The target is a helix-turn-helix type 11 domain-containing protein from Bacteroidaceae: MTTLSVISYIERINRVYRLIRMERTGSLDELASLLRVSRRTINNYLEELRLMGAEIRFSRRRNTYYFGNNFVLHATVEARIDADVLDKPHEKEDDIYNYNKH

The starting binder is a nanobody (VHH): QVQLVESGGGLVQAGDSLRLSCAASGRTSSLFVMGWFRQALGKEREFVAVIVGFVGPTYYTDSVKGRFTISRDNAKNTVYLQMNSLKPEDTAVYYCARRDVSSASLNLNNLEDGYWGQGTQVTVSS

Predicted complex (target, then binder):
């Protein structure tokens, strides 16, 4: 509930941002598959970015989401969590590395 | 610069409810953590509840789970703490805090490098 969940959320938002910036997301389904989450979860990430000021469009021809405005995310993904946080002996979600290609 | 203004504190009886509000002004172009901390007389400040970003998850300290609810009105840039079934041990100064996530260091127990409100007193009598 805790430190790892916050880190995972931040990392996934930043990864979606970078994929949109690079115009390498694929369709909604492909992006959900790439990140190993539901379509609803991807839509939540897109909404987070939109509420930060992003205009997100989809190109059918290029099969990708892209930014329709000059949006720059000012956050880094690297968050260091204090050992005193209400966190269990950790059990990292190594699956958040699903952008490790084979 | 972000400014945080808390409201909604007061004196109530055990079992009553209160709703705290924290209005934020300033930019929203970064990921952030925002929420509530409290400090009782003679004790260290402690984490109460936080929300991550506009759509992200919420977290609570164990002693308030099931009684307190953090929520957000994104249109008003305001975060709320609904406090139900209040107990005398909930008596404290309640602080709103926000930390923008912009570096490799994030301490969820203490938003030291973040923005803090001035605090609002909540007193729960027996």
């Amino acid at each position: 509930m805790t430190t790892l969940s916050v880190i995972s959320y931040i990392e996934r938002i930043n990864r979606v941002y970078r994929l949109i910036r690079m115009e390498r997301t694929g369709s909604l389904d492909e992006l959900a598959s790439l990140l190993r989450v539901s379509r609803r979860t991807i839509n939540n990430y897109l909404e987070e970015l939109r509420l930060m000021g992003a205009e997100i469009r989809f190109s059918r021809r290029r099969n990708t989401y892209y930014f329709g405005n000059n949006f720059v995310l000012h956050a880094t993904v690297e968050a260091r969590i204090d050992a005193d946080v209400l966190d269990k002996p950790h059990e990292k979600e190594d699956d958040i590395y699903n952008y490790n290609k084979h | 610069q972000v400014q945080l203004v808390e409201s909604g504190g007061g004196l109530v009886q055990a079992g009553d409810s209160l709703r705290l509000s924290c209005a934020a002004s300033g930019r929203t172009s970064s990921l952030f953590v925002m929420g509530w901390f409290r400090q009782a007389l003679g004790k260290e400040r402690e984490f109460v509840a936080v929300i991550v970003g506009f759509v992200g998850p919420t977290y609570y300290t164990d002693s308030v789970k099931g009684r307190f609810t953090i929520s957000r009105d994104n249109a008003k840039n305001t975060v709320y703490l609904q406090m139900n079934s209040l107990k005398p041990e909930d008596t404290a100064v309640y602080y709103c805090a926000r930390r923008d996530v912009s570096s490799a260091s994030l301490n969820l127990n203490n938003l030291e490098d973040g923005y803090w409100g001035q605090g609002t007193q909540v007193t729960v009598s027996s």

Numbering runs sequentially along each chain, not by an antibody scheme. All structures and binding outcomes here are predictions; nothing has been measured.

The site is largely helical. The nanobody's CDR2 runs from the target's N-terminus, past V6 and Y9, to N44, E47, E48, L51 and M52, with its backbone hydrogen-bonded to target Y9 and E48. CDR1 sets L31 against a hydrophobic patch around target I10 and I13, while CDR3 touches target V6, I10 and D82. Edits always refer to the nanobody.

## Mutant 1

In L31F+F54I+A104V+S105N, two packing residues change: L31 lies against target I10, I13, M52 and A75, and F54 against target E48, L51 and M52. A104 and S105 only graze the area around target E78. Predicted target engagement is greatly reduced relative to the starting design. No reliable pose emerges, though a ring at 31 or a β-branch at 54 may fit poorly.

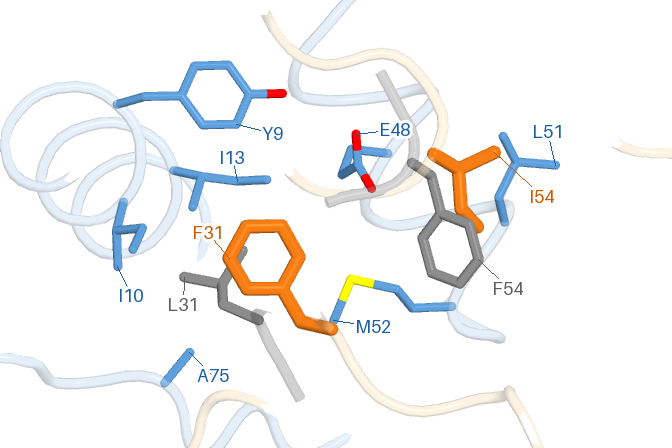
L31F and F54I near target I10, I13, E48 and M52, with old side chains gray, new ones orange and target residues blue. Only one of the repeated predictions is pictured each time, with dashes for its possible hydrogen bonds; the text follows the consensus of the predictions, so the two can differ.

## Mutant 2

S29N+G56R changes a serine that brushes target M52 and V72 to H74, and a glycine whose backbone hydrogen-bonds to target Y9 and E48. The mutant is expected to bind far less avidly than the starting design. Its placement is uncertain, but I suspect 56, since glycine allows turns and close approaches that a side chain can obstruct.

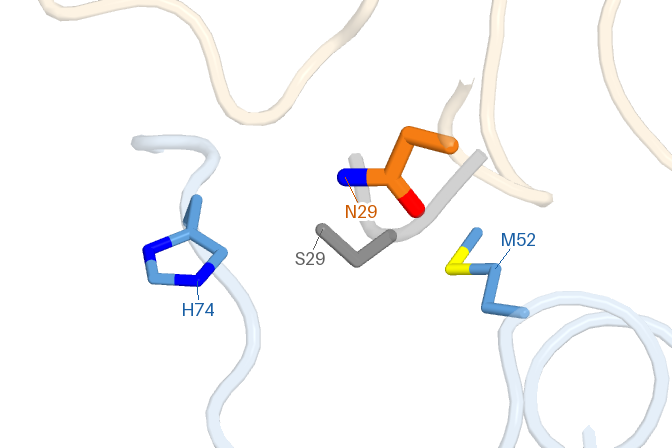
S29N, overlaid on the earlier pose, near target M52 and H74.

## Mutant 3

F54I+Y59W+S105R+L106F replaces the ring on target L51 and M52 and the tyrosine on target M1, T2, S5 and V6. S105 and L106 make only glancing contact. The set is predicted to weaken binding. With no trustworthy pose, contacts cannot tell us which edit is responsible.

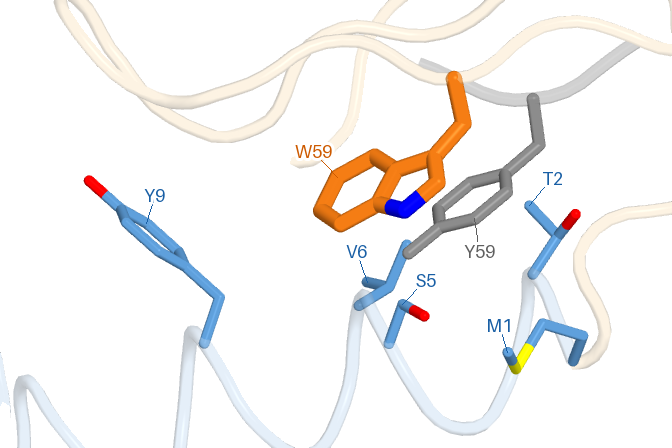
Y59W beside target M1, T2, S5, V6 and Y9.

## Mutant 4

P57G+V101L removes the proline resting on target Y9 and lengthens the valine on target I10. Grafting these onto the starting design greatly loosens its predicted grip, leaving no settled pose. A second glycine beside the binder's G56 may make CDR2 too flexible, or leucine may crowd target I10.

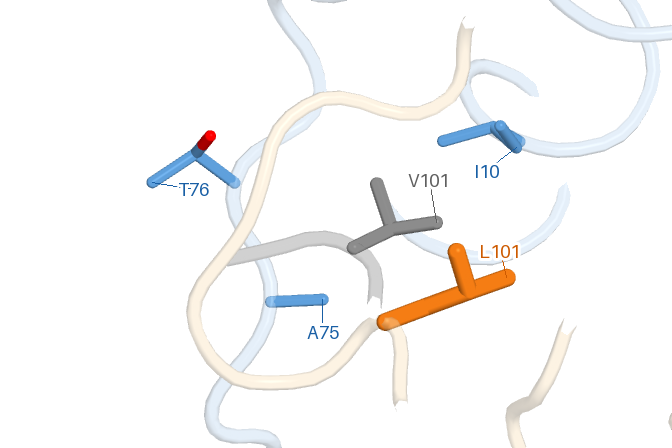
V101L, overlaid on the earlier pose, near target I10, A75 and T76.

## Mutant 5

In S30N+V33I+F54Y+N109D, the main contact edited is F54, on target E48, L51 and M52. S30 skims target M52, L73 and H74, while V33 and N109 have no persistent partner. The mutant is a stronger predicted binder and becomes the best design so far, carrying all four edits forward.

N30 now rests on target H74, and I33 reaches target V6. Y54 keeps the backbone hydrogen bond to target E48 and the packing on L51 and M52, while D109 stays unengaged. The added packing may explain the gain, but no edit is isolated.

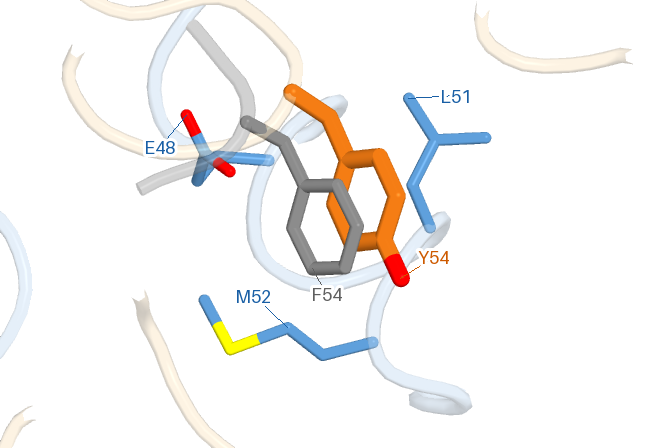
F54Y beside target E48, L51 and M52.

## Mutant 6

N30S+G56L+S105Y+L108G reverts the asparagine on target H74, replaces the glycine bonded to target Y9 and E48, enlarges a serine near target E78, and removes the leucine on target T2, T3 and V6. Computed engagement falls far below that of the best design so far. The pose is unresolved; crowding at 56 and lost packing at 108 are both plausible causes.

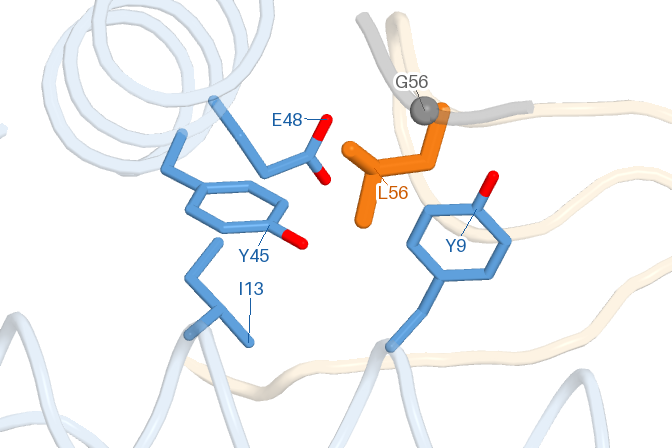
G56L near target Y9, I13, Y45 and E48.

## Mutant 7

P57A+Y59W+S105L+L108I mostly alters contacts near the target's N-terminus. P57 sits on target Y9; Y59 covers target T2, S5 and V6 and hydrogen-bonds to the S5 backbone; L108 meets target T2, T3 and V6. S105 is peripheral. The mutant is expected to bind much less avidly, and cannot be placed reliably. Losing proline's rigidity could matter, as in mutant 4, as could tryptophan's bulk.

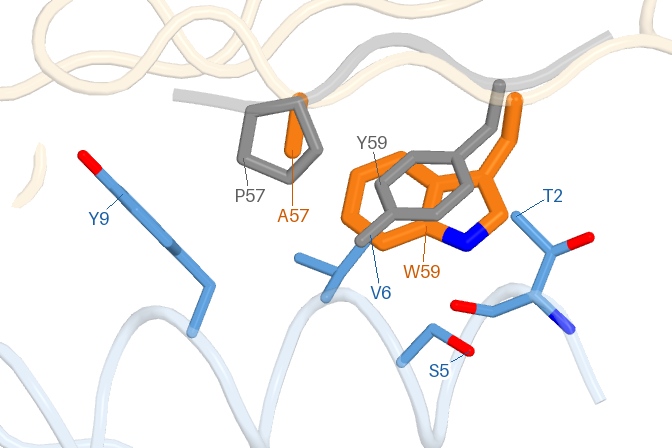
Y59W and P57A, overlaid on the earlier pose, near target T2, S5, V6 and Y9.

## Mutant 8

S29G+L31F+G53E+S102E enlarges the leucine on target I10, I13, E48 and M52. The others touch lightly: S29 at target M52, G53 at target E48, and S102 at target H74 and T76. The edits are predicted to weaken binding sharply. There are no dependable contacts to read, but phenylalanine may overfill the patch, and E53 could repel target E48.

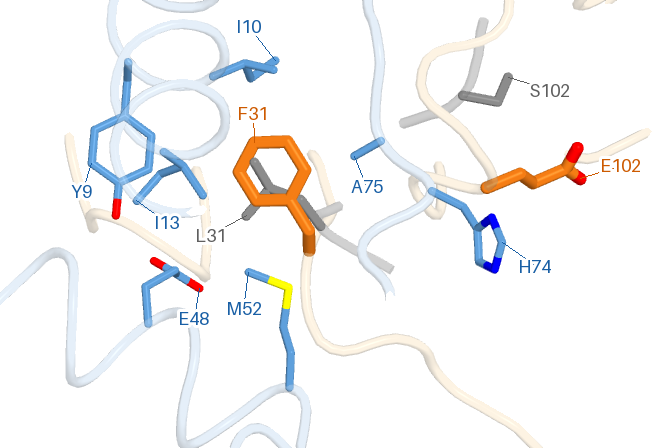
L31F and S102E, overlaid on the earlier pose, near target I10, I13, M52 and H74.

## Mutant 9

V52I+Y59N+S103K+L106F changes the valine on target V6 and Y9, the tyrosine on target T2, S5 and V6, a serine bonded backbone to backbone with target T76, and the leucine on target V77. Together they loosen the modelled grip.

I52 keeps valine's partners, but N59 rests only on target M1. The bond to target T76 disappears, F106 merely grazes target V6, and L108 leaves target T3. The cost seems spread across these losses.

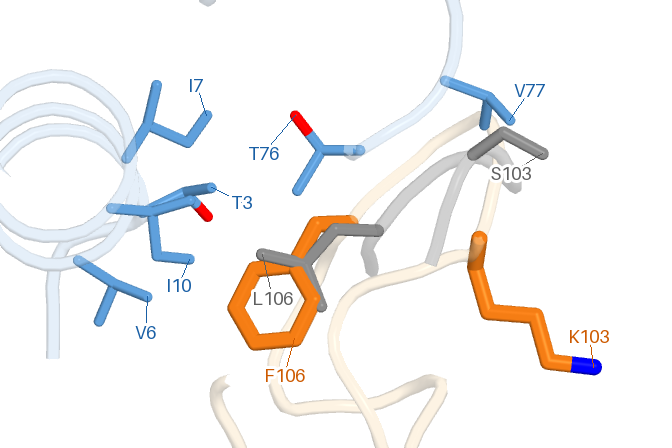
L106F and S103K near target V6, I10, T76 and V77.

## Mutant 10

Y59M+L108F swaps two residues that share target T2 and V6, with Y59 also bonding to target S5. The mutant is predicted to bind about as well as the best design so far and is not kept.

M59 lies on target T2 and T3, and P57 gains target M1, while F108 has no lasting contact and I33 leaves target V6. Gains and losses may cancel, and the tyrosine's hydrogen bond looks dispensable.

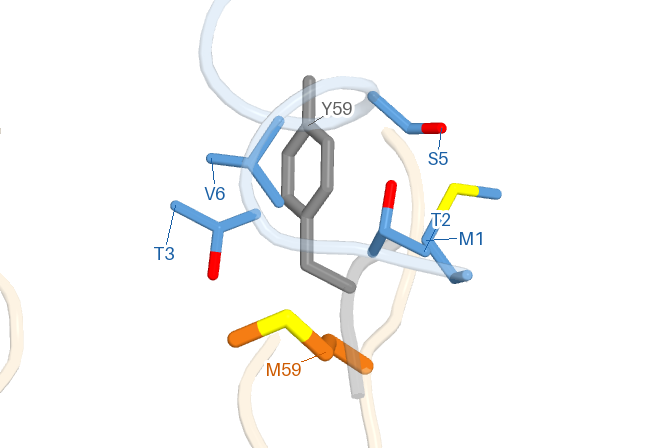
Y59M beside target M1, T2, T3, S5 and V6.

## Mutant 11

V52N+V55Y replaces two CDR2 valines. V52 touches target V6 and Y9; V55 lies against target N44, E47 and E48, its backbone bonded to E48. Predicted engagement drops steeply, and no convincing pose remains. Polar asparagine may suit the nonpolar contact poorly, and tyrosine may displace the loop.

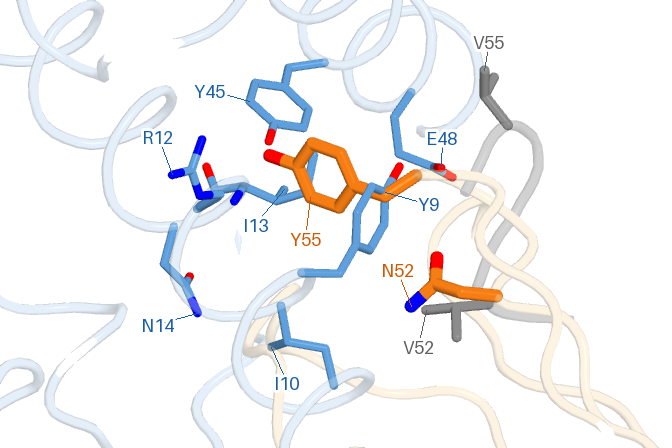
V55Y and V52N, overlaid on the earlier pose, near target Y9, I13, Y45 and E48.

## Mutant 12

L31I+G56V reshapes the leucine on target I10, I13, E48 and M52, and puts a side chain on the glycine bonded to target Y9 and E48. The mutant is expected to bind far less avidly. It has no reliable pose, like those with arginine or leucine at 56. That suggests a need for glycine, though each replacement comes with other edits.

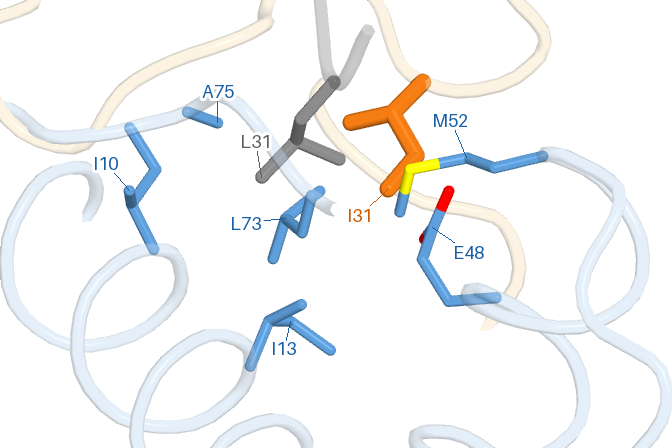
L31I, overlaid on the earlier pose, near target I10, I13, E48 and M52.

## Mutant 13

Y59L+D109S replaces the tyrosine on target T2, S5 and V6, and an aspartate with no stable contact. The pair is predicted to strengthen binding, and both edits pass into the best design so far.

L59 touches just target T2, and S109 brushes target L86. Elsewhere Y54 gains packing on target E48, and P57 on target M1 and V6, although N30 and I33 lose their contacts with target H74 and V6. A smaller residue at 59 may let CDR2 settle closer, but removing the charge at 109 could also contribute.

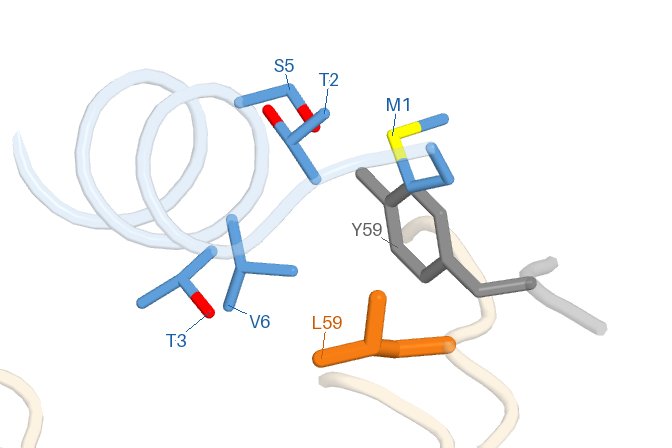
Y59L beside target M1, T2, T3, S5 and V6.

## Mutant 14

R27S+S29P+Y54A+L59K edits an arginine grazing target L51, a serine now hydrogen-bonded to the backbone of target V72, the ring on target E48, L51 and M52, and the leucine on target T2. Adding these greatly loosens the predicted grip.

The pose shifts, with P29 on target M52 and K59 on target D87. A54 keeps its backbone bond but packs only against target L51, and G56 loses its bond to target E48. Removing the ring may help unseat CDR2.

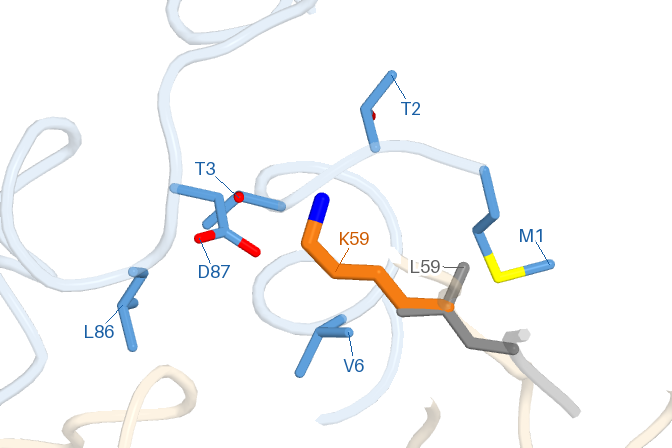
L59K with target M1, T2, T3, V6, L86 and D87.

## Mutant 15

In R27K+L59R+S105T+S109I, only L59 starts with a firm contact, on target T2. R27 skims target L51, S109 skims target L86, and S105 has no regular partner. The mutant is a weaker predicted binder.

R59 keeps target T2 and adds a hydrogen bond to target T3, but P57 loses target M1 and the other edited residues hold nothing steadily. These small changes do not clearly explain the decline.

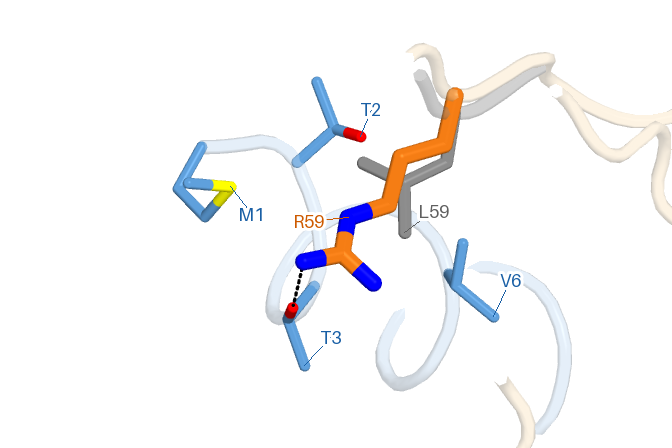
L59R beside target M1, T2, T3 and V6.

## Mutant 16

S29L+V55Y replaces the serine bonded to target V72 and the valine on target N44, E47 and E48. Modelled engagement is reduced relative to the best design so far.

Y55 keeps valine's contacts, but L29 cannot make serine's hydrogen bond and only grazes target M52. The pose shifts, Y54 leaves target M52, and G56 loses its bond to target E48. The larger ring may keep its own partners at its neighbours' expense, though the lost CDR1 bond could matter too.

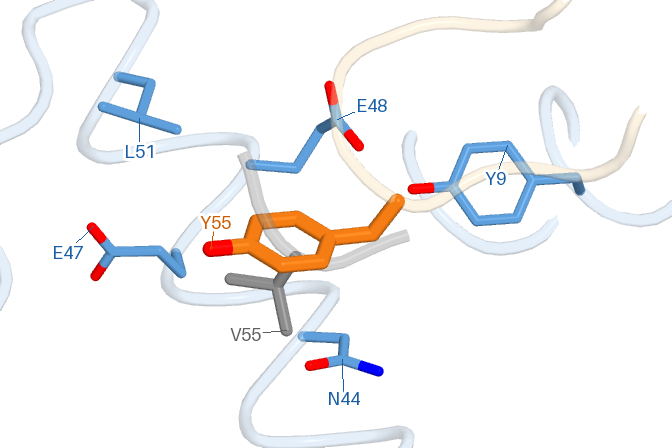
V55Y near target Y9, N44, E47, E48 and L51.

## What the target wants

The best design overall is mutant 13, which carries S30N+V33I+F54Y+Y59L+N109S relative to the start: QVQLVESGGGLVQAGDSLRLSCAASGRTSNLFIMGWFRQALGKEREFVAVIVGYVGPTLYTDSVKGRFTISRDNAKNTVYLQMNSLKPEDTAVYYCARRDVSSASLNLSNLEDGYWGQGTQVTVSS

It is predicted to bind far better than the starting nanobody, with moderate confidence in the modelled interface.

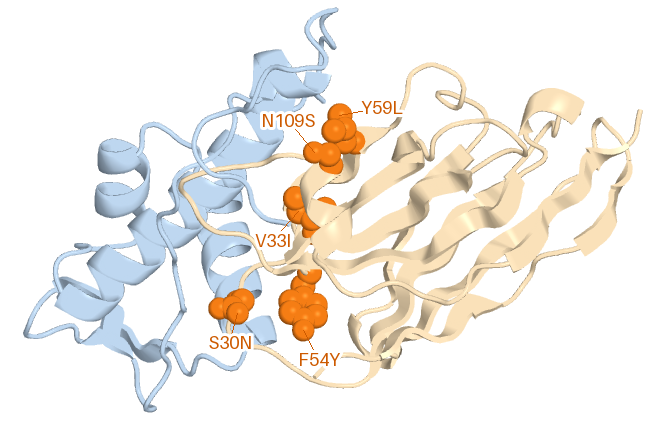
The final complex, with the target pale blue, the binder pale orange and side chains that differ from the start as orange spheres.

The predictions favor a CDR2 whose backbone at 54 to 56 hydrogen-bonds to target E48. That goes with an aromatic ring at binder position 54 over target L51 and M52, a compact valine at 55, glycine at 56, and proline at 57 against target M1, V6 and Y9.

Around this loop they favor modest aliphatic side chains: L31 on target I10, I13 and M52, V52 on target V6 and Y9, L59 on target T2, and V101 on target I10. At the edges, the small polar S29 bonds to the backbone of target V72, and N107 rests on target L86.

Because edits always come in groups, what to avoid is an inference. The predictions argue against a side chain at binder position 56, losing the proline at 57 or the ring at 54, reshaping L31, enlarging V55, or putting tryptophan or a positive charge at 59.